# Design review: an antibody Fv against an MTH865-like family protein

The Fv covered an acidic surface of the MTH865-like family protein, formed by two proline-containing loops and parts of the neighboring helices.

Target sequence: MSTEAELREEFITAFEDAEYPVTGQMDLVPALPKGPRTKFEAGGVSFSVMELASKLGSHADFPYEDVESLVDDIMDALREEDEI

Starting Fv: VH: QVQLVQSGAEVKKPGSSVKVSCKASGGSFNFGAVSWVRQAPGQGLEYLGWIKSKRGTTKYNEKFKGRVTITADKSTSTAYMELSSLRSEDTAVYYCARDSFGLNGLELLAYWGQGTMVTVSS VL: DVVMTQSPLSLPVTLGQPASISCRSSQSLLTKNGNTFLYWFQQRPGQSPRRLIYKGSNRASGVPDRFSGSGSGTDFTLKISRVEAEDVGVYYCMQFKKHPYTFGQGTKLEIK

This is the structural model for those sequences.
């Protein structure tokens, strides 16, 4: 499984319990297992929630009706930032 | 506060198309969605679909089977709804509604346009 | 589609008395966090809909505190504690959890 595939699966697992439709970044925090301290790691790459919030902020297009569309945009934001 | 002003009433023949505009003022057009809802005379409300203002992503009620097209022009802060292959059953008031900017994100369907009457008759 | 069923469809009420409108959904609108994606709208005669209640029980800005929403899962209630003349109109519940979003049939509130 590629680093992107592993990371995508981690994001889906983390955010599938968010309240959809998600209307802002603060709607995502309660779904996180360690809250703001949650980290995502795959293939030597690691992101904190704060790093994701920074990168997603300008790329986000709320509202999101499901976890797949949210995670698609997270992955796109990371690719545009060359983090993956 | 956000105000939504819709285009004027239209009378159409069956088989034609109609395009209703919804111009936003007094707020940001760069976030959230514009939704379209219709109401046949004496009837309830029916959801048609939405467009996200930032990137133009759309989602439609499949009941309309590709007859509805929703677009937006950010430079004029205007959303459009086009309904094709009109039938008499499409006679309705068509509303646009917009999300508002709140403290913790978007507040959905916060502001509504005045409505546009579309009459489909032979 | 999630079917939303309101009752009553017609509600004559005496000024100053309470009113209660019921709404049922064919599927649960409850999330894991206990929130409910159920909205209430008011449509006064000749006007556009106006949002009253969002997420089950939260009053929208500018809505008088005599309006309250309650319920969970599939059964929801809009209450008006003391009906005023300006409350005449049609009230709609709406689910905002699963596309396509759907409305109830409406409840017409009238002063008798």
């Amino acid at each position: 499984m590629s680093t992107e595939a592993e990371l995508r699966e981690e994001f889906i697992t983390a955010f599938e319990d968010a309240e959809y439709p998600v209307t802002g970044q603060m709607d995502l925090v309660p779904a996180l297992p360690k809250g703001p301290r949650t980290k995502f790691e795959a293939g030597g790459v690691s992101f904190s929630v704060m790093e994701l919030a920074s990168k997603l902020g300008s790329h986000a297009d709320f509202p999101y009706e499901d976890v797949e569309s949210l995670v698609d945009d997270i992955m796109d934001a990371l690719r545009e930032e060359d983090e993956i | 506060q956000v105000q939504l002003v819709q285009s004027g009433a239209e009378v159409k023949k069956p088989g034609s198309s109609v395009k209703v505009s919804c111009k936003a003022s007094g707020g940001s057009f760069n976030f959230g969605a514009v939704s379209w809802v219709r109401q046949a005379p004496g009837q309830g409300l029916e959801y048609l679909g939405w467009i996200k203002s930032k990137r133009g992503t759309t989602k439609y009620n499949e009941k309309f089977k590709g007859r509805v097209t929703i677009t937006a022009d950010k430079s004029t802060s205007t959303a459009y709804m086009e309904l094709s292959s009109l039938r008499s059953e499409d006679t309705a008031v068509y509303y646009c509604a917009r999300d508002s900017f709140g403290l913790n994100g978007l507040e959905l369907l916060a502001y509504w346009g005045q409505g546009t009457m579309v009459t489909v008759s032979s | 589609d999630v079917v939303m069923t309101q009752s009553p469809l017609s509600l004559p009420v005496t000024l100053g008395q309470p009113a209660s409108i019921s709404c049922r959904s064919s599927q649960s609108l409850l999330t894991k966090n206990g929130n409910t994606f159920l909205y209430w709208f008011q449509q006064r005669p000749g006007q556009s809909p106006r949002r009253l209640i969002y997420k089950g029980s939260n009053r929208a800005s500018g809505v008088p505190d005599r309006f309250s929403g309650s319920g969970s899962g599939t059964d929801f209630t809009l209450k008006i504690s003391r009906v005023e003349a300006e409350d005449v109109g049609v009230y709609y519940c709406m689910q905002f959890k699963k596309h396509p979003y759907t409305f109830g049939q409406g409840t017409k509130l009238e002063i008798k």

All structures and mutation effects here were inferred from computational modeling, and none was measured. Binder residues carry the prefix H: (heavy chain) or L: (light chain), target residues have none, and numbering is sequential along each chain.

At the start, CDR-H2 engaged the target from S58 to E65 and reached D73. CDR-H3 lay against T23, F62 and P63, while CDR-L1 gathered around E19.

## 1. L:H99L

L:H99, in CDR-L3, only grazed E65. The modeled complex suggested that leucine here did not change binding relative to the starting Fv. Leucine was just as marginal a contact, which probably explains why losing the polar ring mattered little. The starting Fv remained the running best.

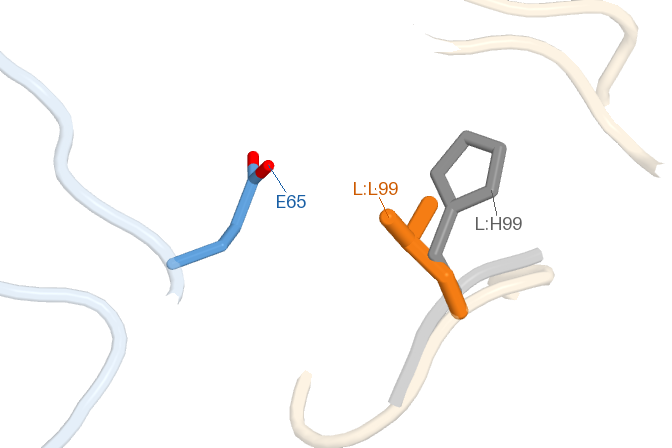
L:H99L beside target E65, with the old side chain in gray, the new one in orange and the target in blue. Dashes in these pictures mark polar contacts in a single prediction; the text follows the consensus of the predictions, so the two can differ.

## 2. H:W50H + H:K52S

In CDR-H2, H:W50 rested against E65 and hydrogen-bonded to it, while H:K52 lay along D61 and P63 and bonded to their backbone. Predicted affinity for the double variant went down. No reliable pose emerged, so the new contacts were unknown. The shorter side chains may have failed to reach the loop, but neither mutation could be blamed individually.

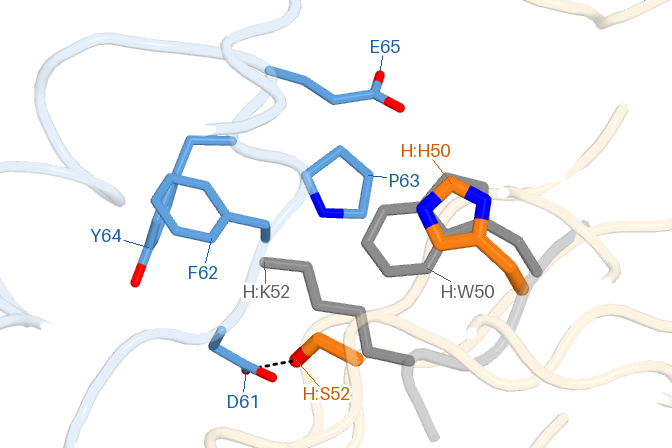
H:W50H + H:K52S with the target stretch from D61 to E65.

## 3. L:T31H

L:T31, in CDR-L1, touched E19 and formed a hydrogen bond with it. Checked in silico, histidine looked like a wash. It stayed against E19 and bonded to its backbone, apparently trading one polar contact for another of similar value.

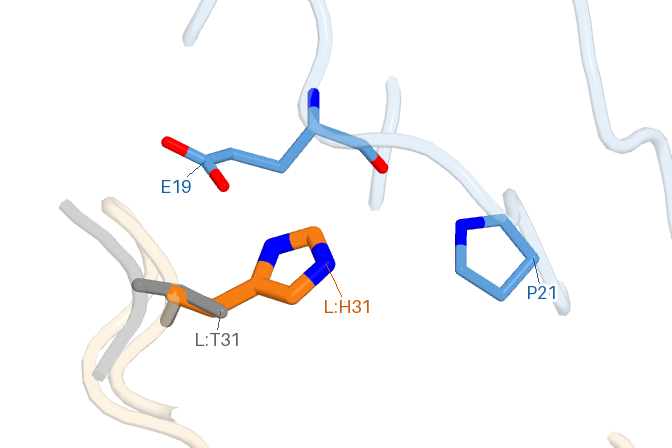
L:T31H near target E19 and P21, with the old binder overlaid on the new pose.

## 4. L:K32R

L:K32, next along CDR-L1, formed a salt bridge with D17. Modeling suggested that arginine left binding about where it was. It leaned on D17 without the bridge, and H:L106 picked up packing against T23. These changes may have offset each other, and the starting Fv was retained.

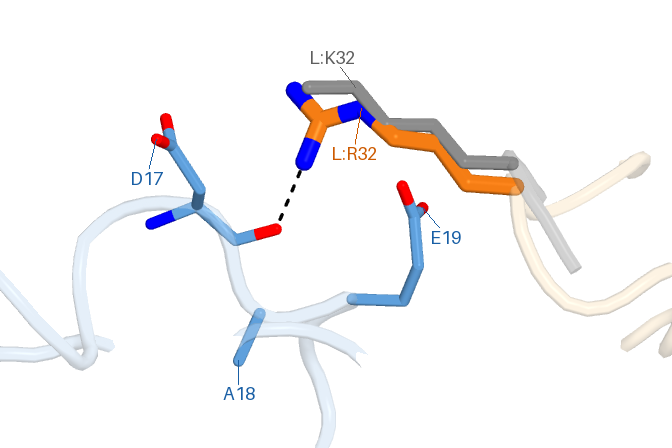
L:K32R near target D17, A18 and E19, with the old binder overlaid on the new pose.

## 5. H:L106V

H:L106, in CDR-H3, made a backbone-to-backbone hydrogen bond with T23 and nestled against F62 and P63. Predicted affinity for the valine variant went up, making it the running best. Valine preserved those contacts and added packing against T23, while H:R55 settled against target H59. The compact, beta-branched side chain probably fitted better between the two target loops.

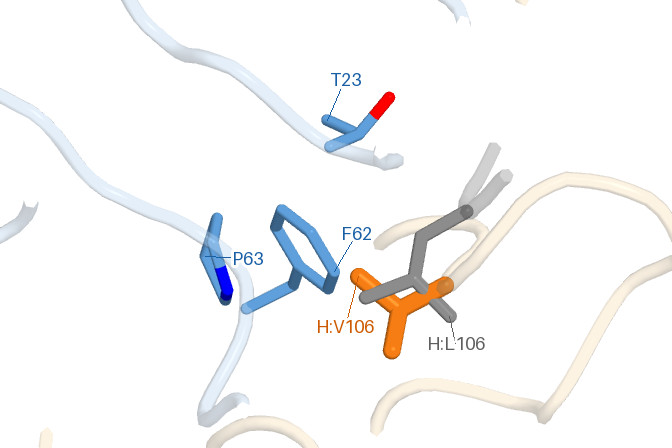
H:L106V among target T23, F62 and P63.

## 6. L:T31D

In the running best, L:T31 still touched E19 but had no hydrogen bond to it. Checked in silico, aspartate looked like a large upgrade, and it was carried forward with H:L106V.

The local contacts did not explain this, since aspartate put a negative charge next to E19, which would normally be unfavorable. Elsewhere, H:F31 met target H59 and A60 and the H:G32 backbone bonded to D61, while H:W50 let go of E65 and H:K54 lost its bond to S58. A shift in the overall pose may have been responsible.

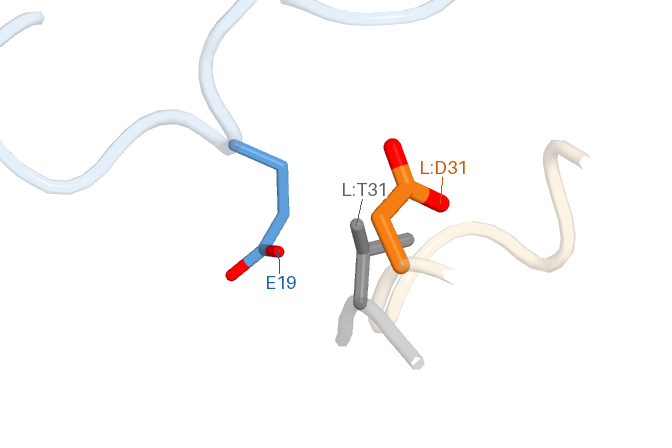
L:T31D beside target E19.

## 7. H:A33M + L:N35R

H:A33, in CDR-H1, had no consistent contact with the target, and L:N35, in CDR-L1, by now hydrogen-bonded to D27. The modeled complex suggested that the pair tightened binding, and both mutations joined the running best.

Methionine reached P63. Arginine lay against D27, formed a salt bridge with it and bonded to the backbone of E19 and P21. H:W50 also regained E65, and L:N33 moved from E19 and D27 to P30. Both the nonpolar contact with proline and the added charge pairing plausibly helped, though this design did not separate them.

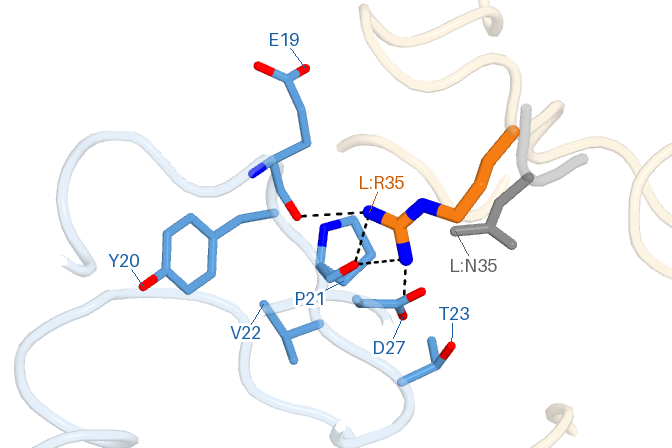
L:N35R with target E19 through T23 and D27.

## 8. H:M33I

H:M33 rested on P63 in the running best. Predicted affinity for the isoleucine variant fell, so methionine stayed. Isoleucine still touched P63, but H:F31 lost its hold on target H59, A60 and D61, while H:K54 and H:R55 gained bonds to the nearby target backbone. Branching close to the main chain may have seated CDR-H1 less well than flexible methionine did.

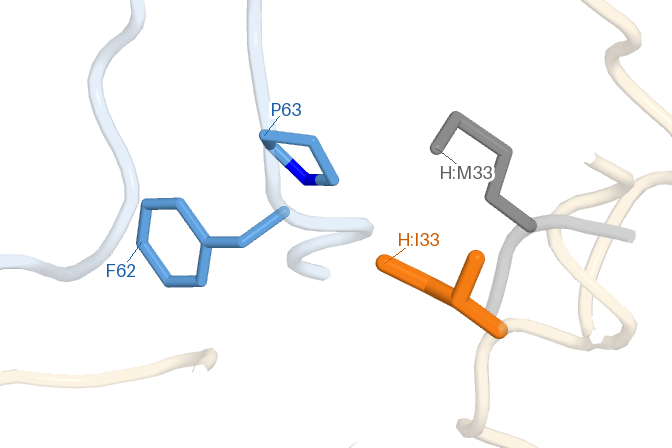
H:M33I beside target F62 and P63.

## 9. H:F31K

The ring of H:F31, in CDR-H1, lay across target H59, A60 and D61. In silico, lysine looked like an even trade and was not kept. It merely brushed G57, A60 and D61, and H:R55 lost contact with D72. Either the ring contributed little, or a positive charge near this acidic surface compensated. Lost H:F31 packing was therefore an uncertain explanation for design 8.

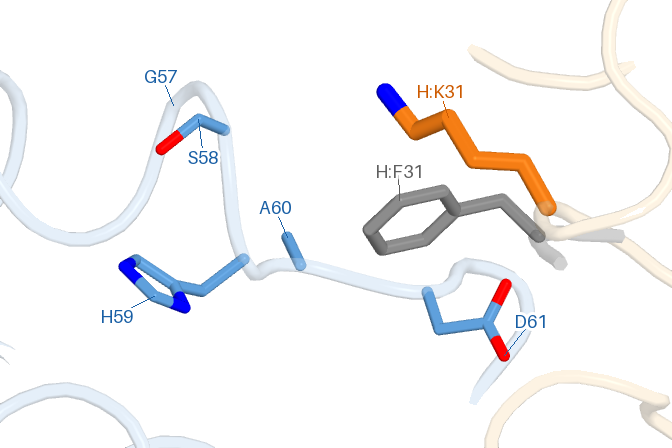
H:F31K along the target stretch from G57 to D61.

## 10. L:R35Q

L:R35 linked the D27 carboxylate with the backbone of E19 and P21. The modeled complex suggested that glutamine loosened binding relative to the running best. It offered a hydrogen bond to D27 but neither the salt bridge nor the backbone bonds, and new contacts from L:K97 to E19 and Y20 evidently did not compensate. This single mutation supported a role for arginine's charge and reach.

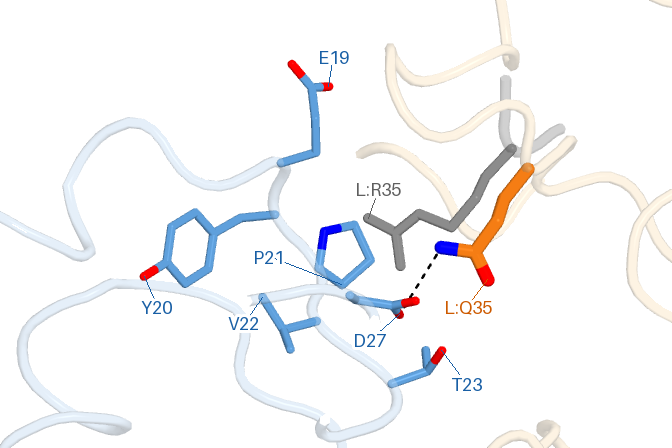
L:R35Q with target E19 through T23 and D27.

## 11. L:F96R

L:F96, in CDR-L3, sat against P21 and T23. Predicted affinity for the arginine variant dropped sharply. Arginine left both residues and touched P63 instead, and H:F31 lost target H59. The likely cost was removing an aromatic face from P21 and placing a charge in the interface without an acidic partner.

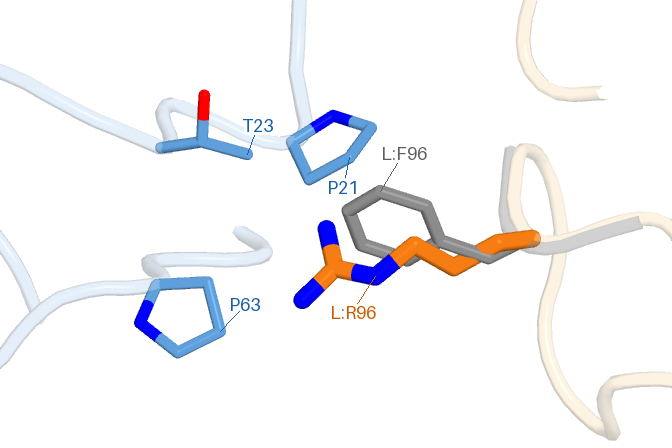
L:F96R among target P21, T23 and P63.

## 12. H:W50R + L:K32H

H:W50 touched and hydrogen-bonded to E65, while L:K32 now held E19 through packing, a salt bridge and a bond from its own backbone. Checked in silico, the pair looked like a downgrade.

Arginine formed a salt bridge with E65, but H:K59 lost its own, and H:K52 stopped packing against P63. Histidine touched and hydrogen-bonded to E19 without a salt bridge. The pair thus seemed to swap partners at E65 while giving up charge pairing at E19, and either mutation could have caused the decline.

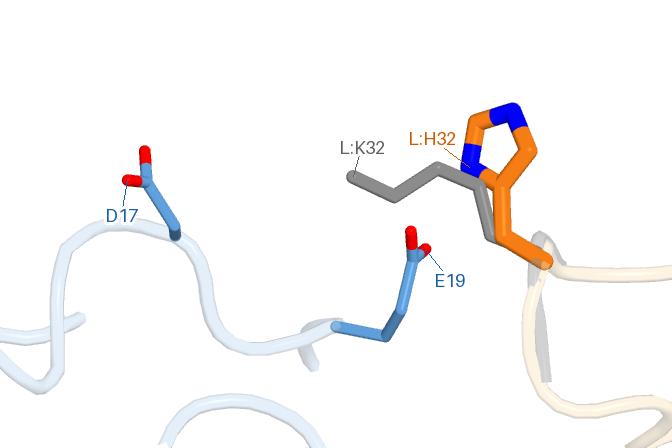
L:K32H near target D17 and E19.

## 13. H:G32N + H:M33W

In CDR-H1, the H:G32 backbone bonded to D61 and H:M33 covered P63. Modeling suggested that the two mutations together greatly loosened binding. Asparagine touched D61 without the backbone bond, tryptophan spread over P63 and E65, and H:F31 came away from the target's H59 to D61 stretch. The combined bulk probably displaced the loop, though the share of each mutation was unknown.

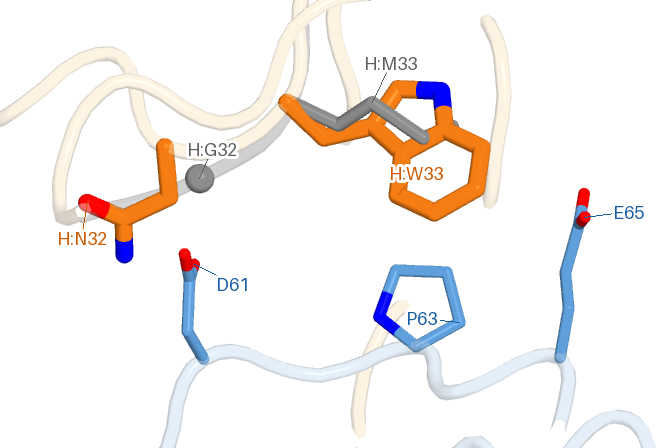
H:G32N + H:M33W with target D61, P63 and E65.

## 14. H:R55N

H:R55, in CDR-H2, formed salt bridges with D73 and D76, lay against D72 and bonded to its backbone. Predicted affinity for the asparagine variant stayed about the same, and the running best was unchanged. Asparagine only skimmed D73. The lost bridges may have been worth little, as often happens where water competes for exposed charges.

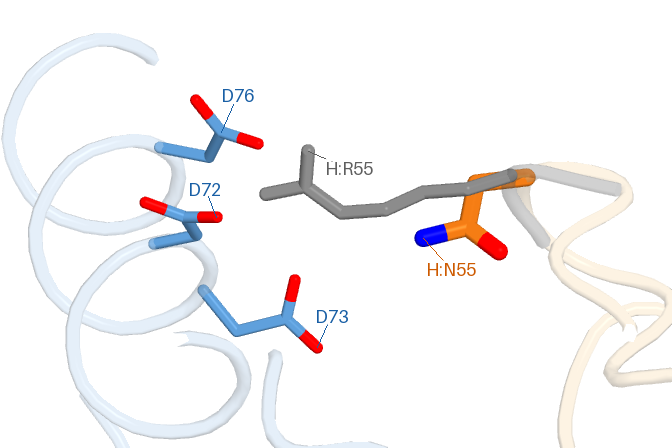
H:R55N facing target D72, D73 and D76.

## 15. H:K59R

H:K59, also in CDR-H2, paired with the charge of E65. The in silico check showed no real difference with arginine, so lysine was retained. Arginine made the same salt bridge, suggesting that either basic side chain could serve.

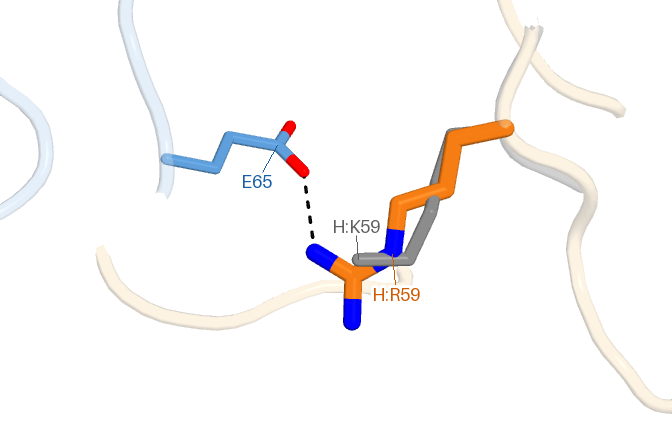
H:K59R beside target E65.

## 16. L:N33V + L:F37I

These CDR-L1 residues each touched a target proline, L:N33 at P30 and L:F37 at P21. The modeled complex suggested much looser binding than for the running best. Valine maintained the P30 contact, but isoleucine found no lasting partner. Losing the ring against P21 was the likelier cause, although neither mutation was tested alone.

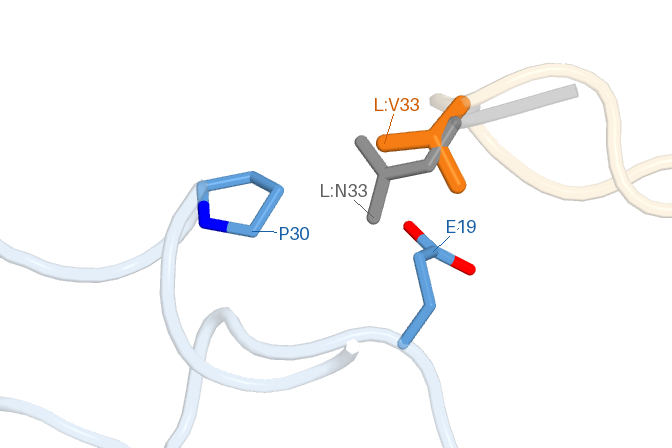
L:N33V + L:F37I with target E19 and P30.

## 17. H:N104W + H:G105Q

In CDR-H3, H:N104 leaned on M26 and H:G105 lay just within reach of T23 and G24. Predicted affinity for the double variant went down. Tryptophan lost M26 and only grazed T23 to Q25. Glutamine touched and hydrogen-bonded to T23, but H:V106 lost its packing against T23 and P63. The larger residues may have pushed valine out of position.

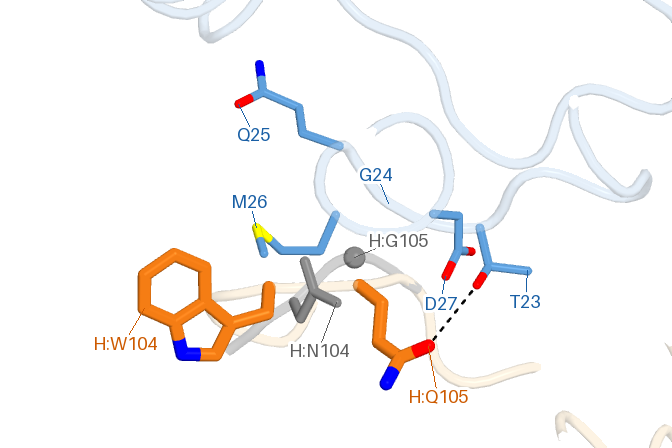
H:N104W + H:G105Q along the target stretch from T23 to D27.

## The final design and what the predictions favored

The best overall was design 7, carrying H:A33M + H:L106V + L:T31D + L:N35R. Its predicted binding was far better than that of the starting Fv, and its interface was modeled with confidence.

Final Fv: VH: QVQLVQSGAEVKKPGSSVKVSCKASGGSFNFGMVSWVRQAPGQGLEYLGWIKSKRGTTKYNEKFKGRVTITADKSTSTAYMELSSLRSEDTAVYYCARDSFGLNGVELLAYWGQGTMVTVSS VL: DVVMTQSPLSLPVTLGQPASISCRSSQSLLDKNGRTFLYWFQQRPGQSPRRLIYKGSNRASGVPDRFSGSGSGTDFTLKISRVEAEDVGVYYCMQFKKHPYTFGQGTKLEIK

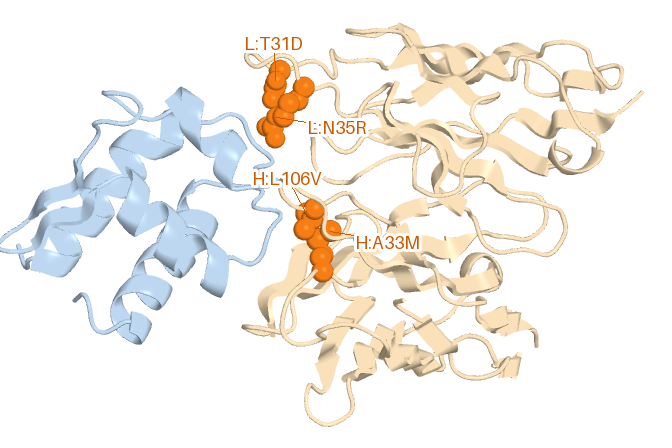
The final complex, with the target in pale blue, the binder in pale orange and side chains that differ from the start as orange spheres.

Despite the target's acidity, the predictions favored well-fitted nonpolar contacts on its two loop prolines. Around P21, that meant aromatic rings at L:F96 and probably L:F37. Around P63, it meant compact H:V106, which also held T23, and flexible H:M33 beside a small H:G32.

Polar contacts surrounded this core. The best supported was L:R35, long and basic enough to join D27 to the nearby loop backbone. H:W50 and H:K52 along the D61 to E65 loop, and L:K32 at E19, appeared worth keeping, although the losses there came only from paired mutations. Aspartate was strongly favored at L:31, for reasons that remained unclear and may not transfer to another pose. Positions L:99, H:31, H:55 and H:59 tolerated the one substitution tried at each.

The predictions argued against jointly enlarging H:32 and H:33, or H:104 and H:105, and against isoleucine at H:33. They also argued against trading the ring at L:96 for a positive charge with no carboxylate to receive it.